Student: How does a binder grip a surface that mixes aromatic rings and other greasy side chains with charged groups and stretches of backbone?

Tutor: It has to cover the nonpolar parts while leaving the polar ones with partners, or with access to water. That is the problem at this site on a peptidyl-prolyl cis-trans isomerase from Planctomycetia. Every structure and outcome we discuss is computed, and no affinity has been measured.

Student: The target sequence is: MSQMSVLLKTPKSIVLTNLMMLLIAIAGCGDREYAWDPLRIDSDAPTEHSTTKSGLKYKVLRKGSGDFPLDGDKVWTHFKLSLTDGTVIDNSYRMGFASEFKVGDKNHPVGFNEGMKLIAEGGMIELVMSPEIGYGDTSIGAIPGGSTIIYQIELIKIR

The starting binder, a nanobody, is: QVQLVESGGGSVQAGGSLRLSCAASGSNFAIVTMGWYRQAPGKQRELVAAISVGFATYYADFVKGRFTISRDNAKNTVYLQMNSLKPEDTAVYYCKADAMSRTNRDEYYDYWGQGTQVTVSS

Co-folded model of the target and the binder:
């Protein structure tokens, strides 16, 4: 049955469809709305996470070449926030803008603030945060309480 | 379906402050990102600020530190604190929510409030 009612969906679906058709013509991308621009993951990126004293798990997907953020720095990022079952909760590329935040801000989870100091400007990191260092036991919008969170973060620029 | 209720608009002298609120309600959806857009007469609607469920934020360049977006996820409410208001901030401010369907995962919908007028006189 045709999904003409899909025309009531946001333009985001139409944009992704057109991009996928272009990629098909070039051969071989598949249906990844999370296929970032040619953000390179390093060929020698670790396959296993390291664990910090707080219990934060991380792996550097792409080494940056600039400075590391410090508390108080304003940074621009792109990110994907997902659950361990593969559900994508939030994706900055779908929203069409990079996010600015202050490293060390109390509004961010402890694990996020710690993780942002583990990647240099231009790099990309994956963080796995238990509820204790993440968003806690109470549901927050689309994030169920007690969730382990997977954050992939590209550090675009320290300002 | 999601309903958005905006409040906090009004008239203020240049240099003054206003705080906008937008509460989201509804069933079968989970709110991901909320934000504020504005539209002045004869202009296109433009993004002012946005905040994700994970507290990632965006501010348009024209904000220049004067506005702060915040979010109370327990209440599905977003706030825009607007300080140092200028006459060029005069516009209708619209709340927007991006929501994920609880029944059809991977389906996202944009919802808009009715708009609240902000008028800044010189």
């Amino acid at each position: 049955m045709s999904q003409m009612s899909v025309l009531l969906k946001t333009p985001k679906s139409i944009v992704l469809t057109n991009l996928m058709m272009l990629l098909i013509a070039i051969a071989g991308c598949g249906d990844r709305e999370y296929a970032w621009d040619p953000l390179r993951i390093d060929s020698d990126a670790p396959t296993e996470h390291s664990t910090t004293k707080s219990g934060l798990k991380y792996k550097v997907l792409r080494k940056g070449s600039g400075d590391f953020p410090l508390d108080g720095d304003k940074v621009w990022t792109h990110f994907k926030l997902s659950l361990t079952d593969g559900t994508v909760i939030d994706n900055s590329y779908r929203m069409g803008f990079a996010s600015e935040f202050k490293v060390g801000d109390k509004n961010h989870p402890v694990g996020f603030n710690e993780g942002m100091k583990l990647i240099a400007e231009g790099g990309m990191i994956e963080l796995v945060m238990s509820p204790e260092i993440g968003y806690g036991d109470t549901s927050i919008g689309a994030i169920p309480g007690g969730s382990t969170i997977i954050y992939q973060i590209e550090l675009i620029k320290i300002r | 379906q999601v309903q958005l209720v905006e409040s906090g608009g009004g008239s203020v002298q240049a240099g003054g402050s206003l705080r906008l609120s937008c509460a989201a309600s509804g069933s079968n959806f989970a709110i991901v990102t909320m934000g504020w857009y504005r539209q002045a007469p004869g202009k296109q609607r433009e993004l002012v600020a946005a905040i994700s469920v994970g507290f990632a934020t965006y501010y348009a360049d024209f904000v220049k530190g004067r506005f702060t977006i915040s979010r109370d996820n327990a209440k599905n409410t977003v706030y825009l604190q607007m300080n140092s208001l200028k006459p060029e901030d005069t516009a209708v401010y619209y709340c927007k929510a991006d929501a994920m369907s609880r029944t059809n995962r991977d389906e996202y919908y944009d919802y808009w409030g009715q708009g609240t007028q902000v008028t800044v006189s010189s």

Numbering runs sequentially along each chain, without an antibody scheme. Each candidate is compared with the best design so far, the template. What does V32Y in the binder's CDR1 do?

Tutor: It gives a poorer predicted binder. V32 rests against target D90, whereas the tyrosine version cannot be placed on the target with confidence. The large ring may not fit where a compact side chain does.

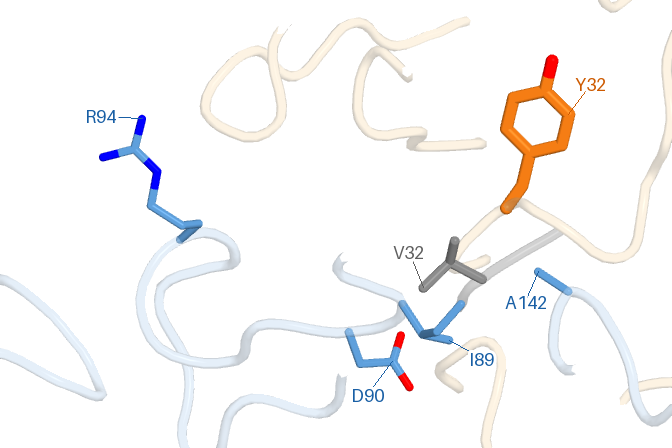
V32Y near target I89, D90, R94 and A142, with the old side chain gray, the new one orange and target residues blue. Here and below, any dashes link polar atoms that lie close in one sampled model; the text follows the consensus of the predictions, so the two can differ.

Student: And V32P at the same position?

Tutor: That candidate is a far poorer predicted binder, with no reliable binding arrangement. Proline is close to valine in size, but it restricts the backbone and lacks an amide hydrogen. It could distort CDR1 right beside binder I31, whose backbone hydrogen-bonds to that of target A142.

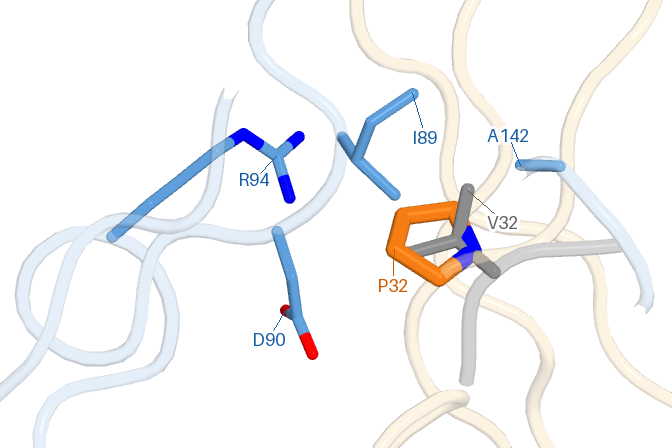
V32P with target I89, D90, R94 and A142.

Student: What about Y58L in CDR2?

Tutor: The predicted binder is poorer. Y58 lies against target F97, and with leucine the placement becomes uncertain. Leucine is hydrophobic too, so I infer that a flat ring suits this phenylalanine better than a branched chain.

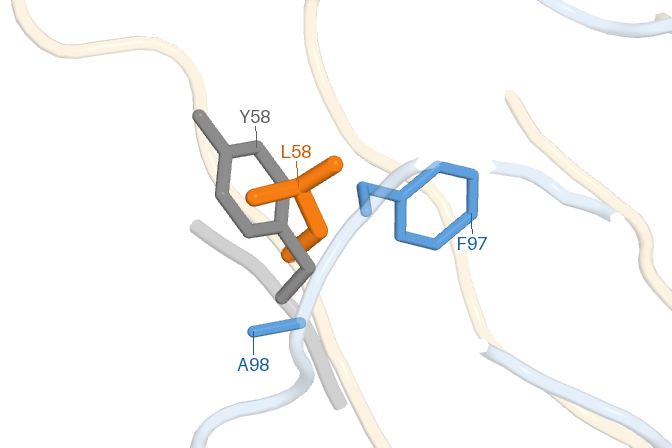
Y58L beside target F97 and A98.

Student: How does Y108G in CDR3 fare?

Tutor: It is a poorer predicted binder. Y108 leans on target R94 and hydrogen-bonds to the backbone of target V88. Glycine offers no side chain and makes the loop more flexible. Either could matter, but there is no trustworthy complex to inspect.

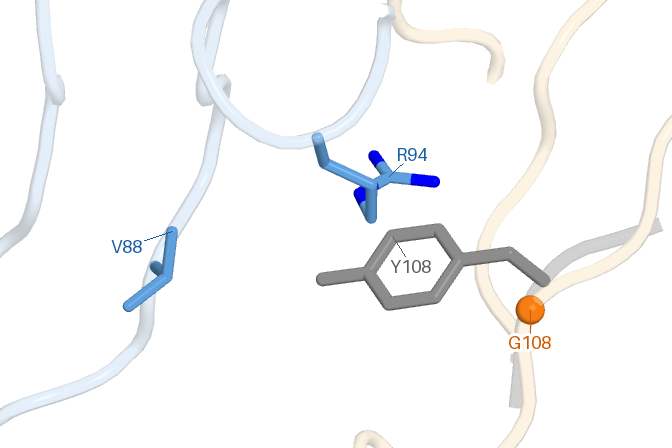
Y108G with target V88 and R94.

Student: What happens with V53K+Y58R, both in CDR2?

Tutor: Together they make a far poorer predicted binder, whose position is unresolved. V53 sits against target I140, G141 and I143, and Y58 against target F97. Putting positive charges on two nonpolar patches is plausibly costly, though I cannot divide the blame.

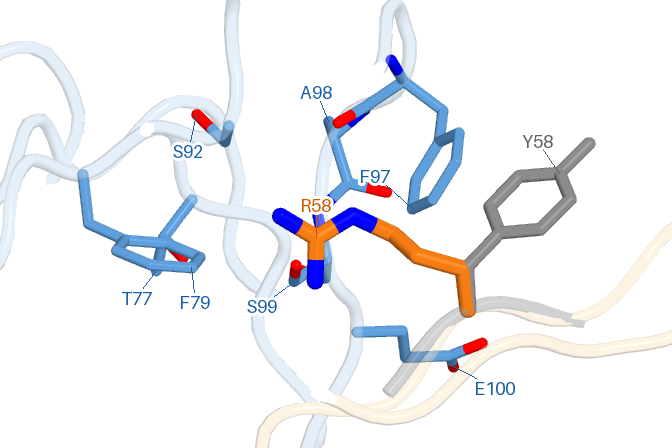
Y58R, laid onto the earlier design's pose, with nearby target residues including F79, S92, F97 and A98.

Student: And D98Q in CDR3?

Tutor: As a predicted binder, it is about level with the template. The salt bridge from binder D98 to target R94 becomes a hydrogen bond from glutamine. A neutral polar partner seems to serve that arginine about as well. The template keeps its aspartate.

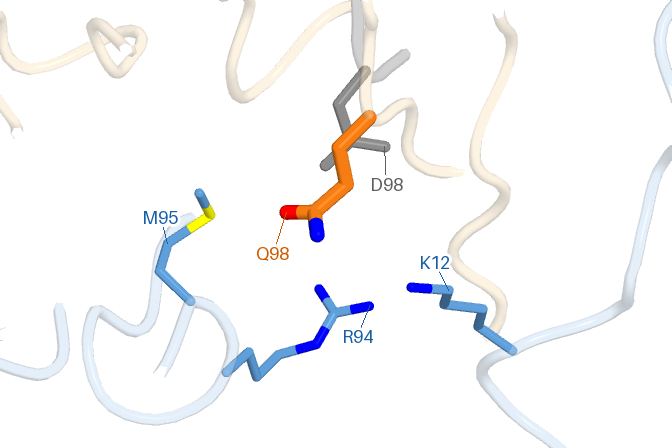
D98Q with target K12, R94 and M95.

Student: What comes of S52A+Y58H+Y108M, spanning CDR2 and CDR3?

Tutor: It is neither a better nor a poorer predicted binder to any clear degree, so it is not adopted. Binder position 52 loses its hydrogen bond to target D90 and only grazes D90 and F79. M108 loses the bond to target V88 and just brushes R94. However, H58 keeps a ring against target F97 and hydrogen-bonds to the backbone of target A98, while binder M100 settles against target I89. Gains may offset losses.

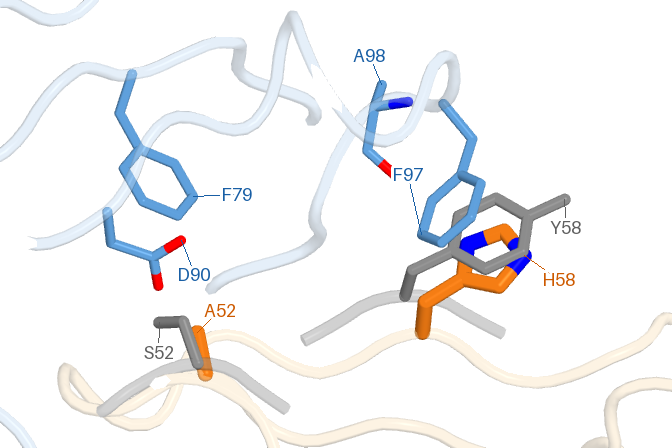
Y58H and S52A with target F79, D90, F97 and A98.

Student: Does R102K in CDR3 change anything?

Tutor: It leaves an essentially equivalent predicted binder, and the template stays. R102 only skims target G141, and lysine has no consistent contact. Elsewhere, binder K64 comes near the like-charged target R159, with no evident net cost.

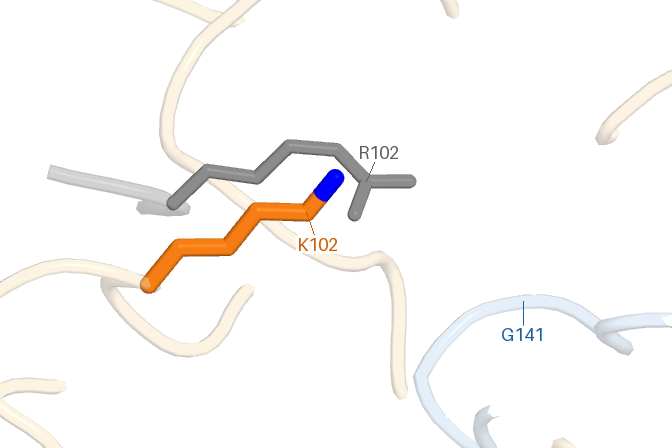
R102K near target G141.

Student: How about A56K+T57I+M100L, in CDR2 and CDR3?

Tutor: This is a better predicted binder, and it becomes the template. A56 contacts target F79, whereas K56 reaches along target F79, H108, F112 and Y151 and hydrogen-bonds to Y151. Lysine's hydrocarbon stem can lie against rings while its tip finds a polar partner.

I57 keeps the backbone pairing with target E100, loses threonine's additional bond there, and gains a backbone hydrogen bond to target S99. Binder L100 rests firmly on target I89, which methionine only brushes in the starting design. Binder Y58 also spreads onto target S92, M95 and A98, while Y108 loses its bond to target V88. With the mutations arriving together, none can claim the gain alone.

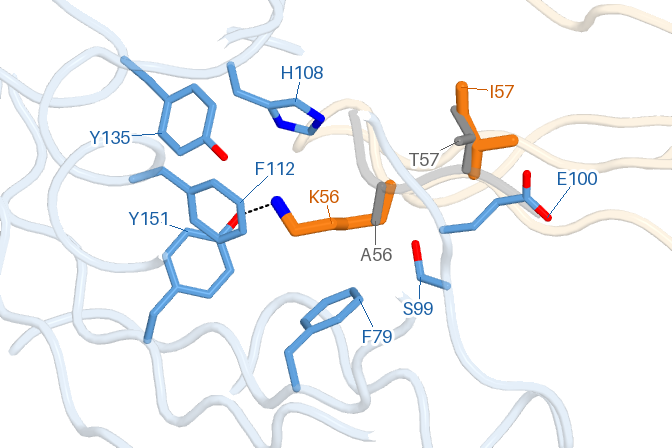
A56K and T57I with target residues including F79, S99, E100, H108, F112 and Y151.

Student: What does D106G in CDR3 do to this template?

Tutor: The candidate is a comparable predicted binder and is not kept. Neither aspartate nor glycine makes lasting contact with the target. Binder Y108 regains its bond to the backbone of target V88, without a clear benefit.

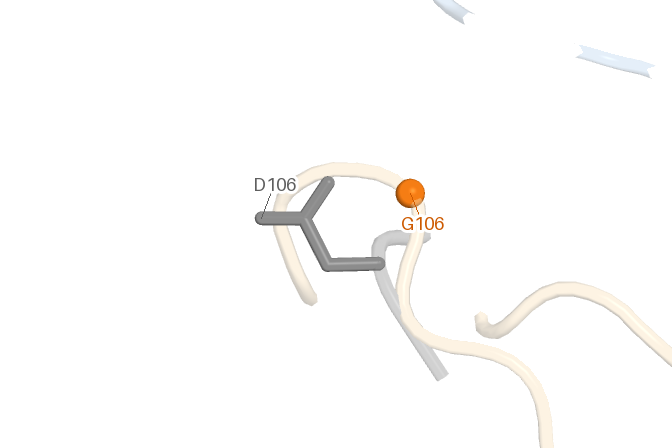
D106G, with no target residue close enough to be drawn.

Student: And V53I+D106G, pairing it with a CDR2 mutation?

Tutor: The pair yields a better predicted binder, and both are carried forward. Since D106G alone makes little difference, V53I is the likelier cause, though the two could cooperate. The contacts do not really explain it: V53 lies against target G141 and I143, while I53 only grazes target I140. Binder K56 gains contact with target F101, and I57 with target E100, but the backbone bonds from I31 to target A142 and from I57 to target S99 disappear.

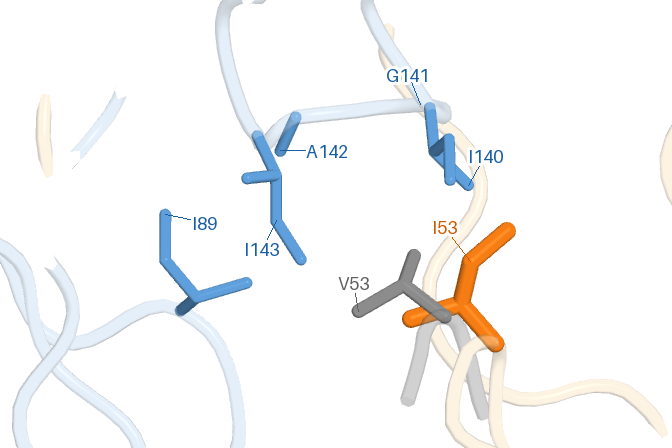
V53I with target I89, I140, G141, A142 and I143.

Student: What of F55G+L100I+R102L, in CDR2 and CDR3?

Tutor: The result is a much poorer predicted binder that finds no dependable position. In the template, F55 lies against target N107, L100 against target I89, and R102 just reaches target G141. Removing the ring, moving the branch point at 100 or exposing a greasy residue at 102 could each hurt, and this candidate cannot separate them.

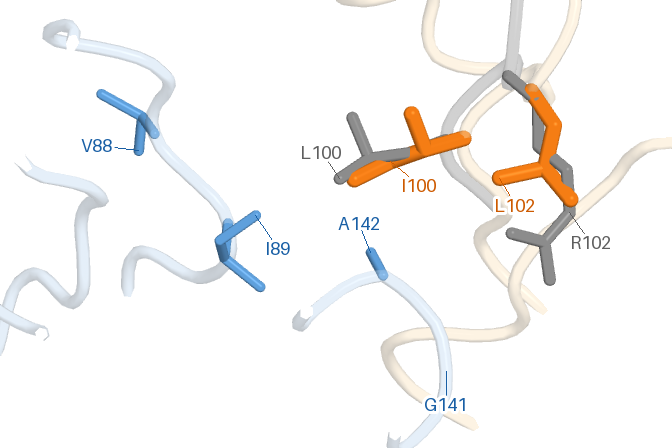
L100I and R102L, laid onto the earlier design's pose, with target V88, I89, G141 and A142.

Student: And V32Y+I57N+Y59I, in and around CDR1 and CDR2?

Tutor: It is a far poorer predicted binder, and how it would sit is unclear. The mutations disturb V32 against target D90, and both I57 and Y59 against target E100. V32Y is already unfavorable alone in the starting design, so it is a suspect, but the others may add to the damage.

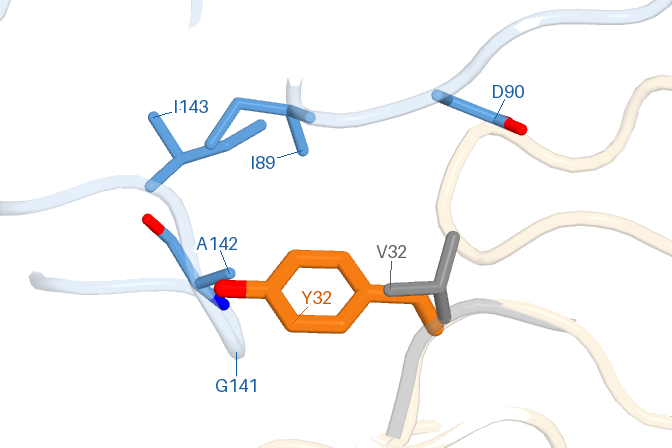
V32Y, laid onto the earlier design's pose, with target I89, D90, G141, A142 and I143.

Student: What does K56N in CDR2 do by itself?

Tutor: It makes a far poorer predicted binder. K56 lies against target F79, F101 and F112 and hydrogen-bonds to Y151. Asparagine keeps F79 and bonds to target S99, H108 and Y151, but gives up the other phenylalanines. The binder shifts, losing the contacts of I57 with target E100 and L100 with target I89, and the backbone bond from G54 to target H108. New contacts, from I53 to target G141 and Y108 to target V88, do not compensate. I infer that extra hydrogen bonds cannot replace a long stem among these rings.

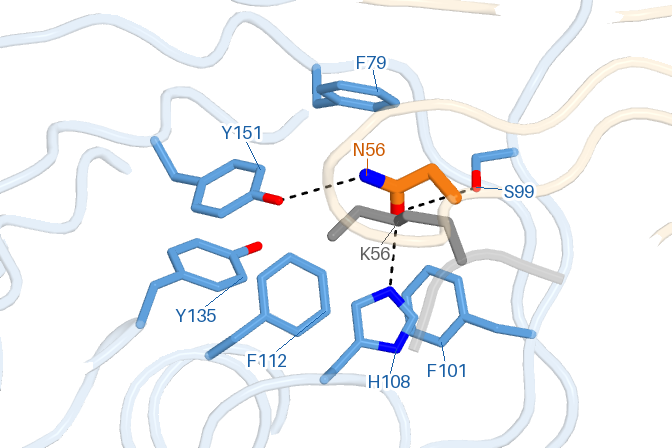
K56N with target residues including F79, S99, F101, H108, F112 and Y151.

Student: How does V32T+F55G+K56G, across CDR1 and CDR2, turn out?

Tutor: This predicted binder is far poorer than the template. Binder position 32 moves from target D90 to I89. G55 leaves target N107, G56 leaves the aromatic cluster, and both only skim the region around target E100 and F101. The binder shifts, with T33 and the I53 backbone bonding to target D90 and A50 meeting target F97, while G54, I57 and Y58 all lose contacts. Stripping large side chains from CDR2 probably removes an anchor, although no mutation is isolated here.

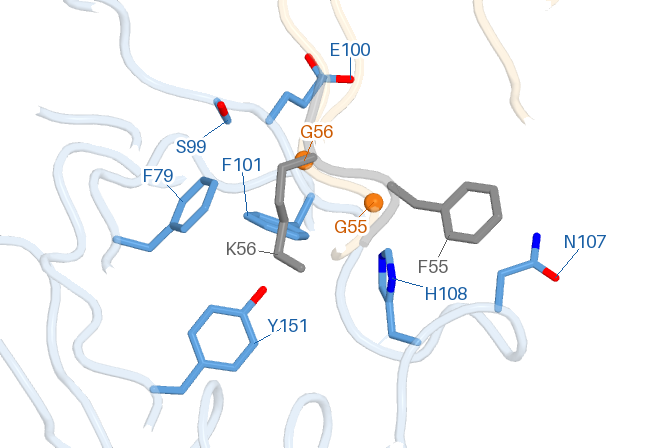
K56G and F55G with target residues including F79, E100, F101, N107, H108 and Y151.

Student: What about A30G in CDR1?

Tutor: It is a better predicted binder and takes over as the template. A30 presses against target A142, while glycine only brushes target G141 and A142. Neighboring binder I31 recovers its backbone hydrogen bond with A142, although S52 loses its bond to target D90. Dropping the methyl group may give the backbones the room or flexibility to pair.

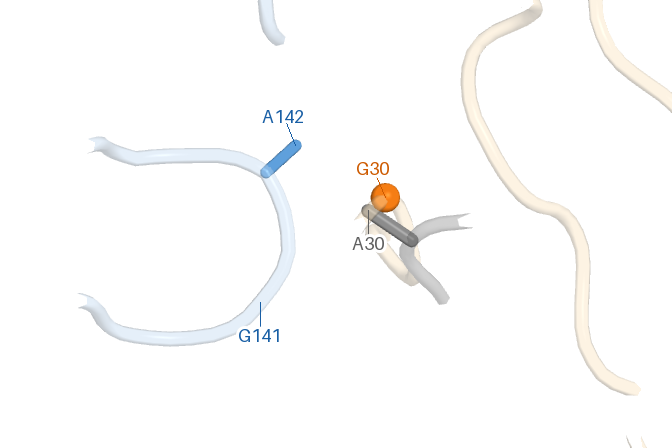
A30G beside target G141 and A142.

Student: And I57T, restoring the starting residue in CDR2?

Tutor: The reversion is a poorer predicted binder, so isoleucine stays. Both residues pair their backbone with target E100. Threonine adds a hydrogen bond to that backbone but loses isoleucine's close fit against the residue. Binder I53 gains contact with target I140 and G141, while I31 loses its bond to target A142. Nonpolar cover of the glutamate's stem seems worth more than the added bond, though the change in CDR1 may contribute.

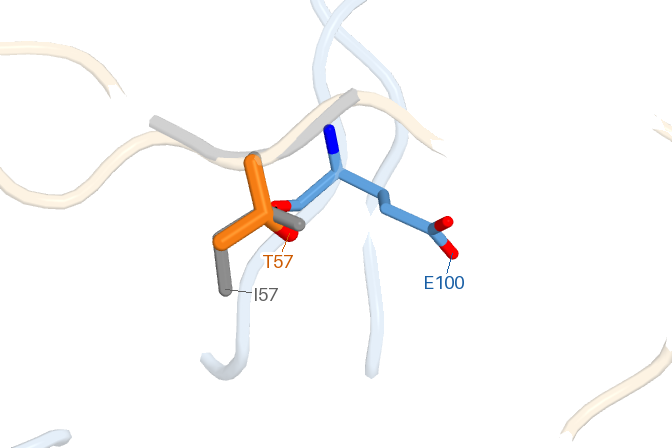
I57T beside target E100.

Student: Which design comes out best overall?

Tutor: The template carrying A30G+V53I+A56K+T57I+M100L+D106G. It is a far better predicted binder than the start, with a confidently modelled interface.

Its sequence is: QVQLVESGGGSVQAGGSLRLSCAASGSNFGIVTMGWYRQAPGKQRELVAAISIGFKIYYADFVKGRFTISRDNAKNTVYLQMNSLKPEDTAVYYCKADALSRTNRGEYYDYWGQGTQVTVSS

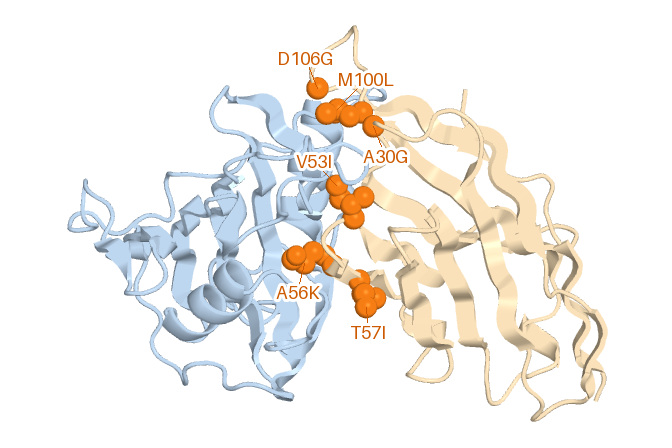
The whole final complex, with the target pale blue, the binder pale orange and side chains that differ from the start as orange spheres.

Student: So what does this target want from a binder?

Tutor: The predictions favor an interface centered on CDR2. Binder position 56 wants a long stem with a polar tip, lying among target F79, F101 and F112 and reaching Y151. Position 57 prefers isoleucine to threonine, with its backbone paired to target E100. Position 58 suits a ring against target F97, and 53 a branched hydrophobic residue near target I143. F55 lies against target N107, though its own contribution is not isolated.

In CDR1, the predictions favor glycine at 30, next to the backbone bond with target A142, and a compact valine at 32. In CDR3, L100 covers target I89, while target R94 is met by an acidic or neutral polar residue at 98 and a substantial side chain at 108.

They disfavor tyrosine or proline at 32, asparagine at 56, leucine at 58 and glycine at 108, along with combinations that put positive charges at 53 and 58 or strip the side chains from 55 and 56. Above all, they argue against trading close nonpolar contact in CDR2 for extra hydrogen bonds.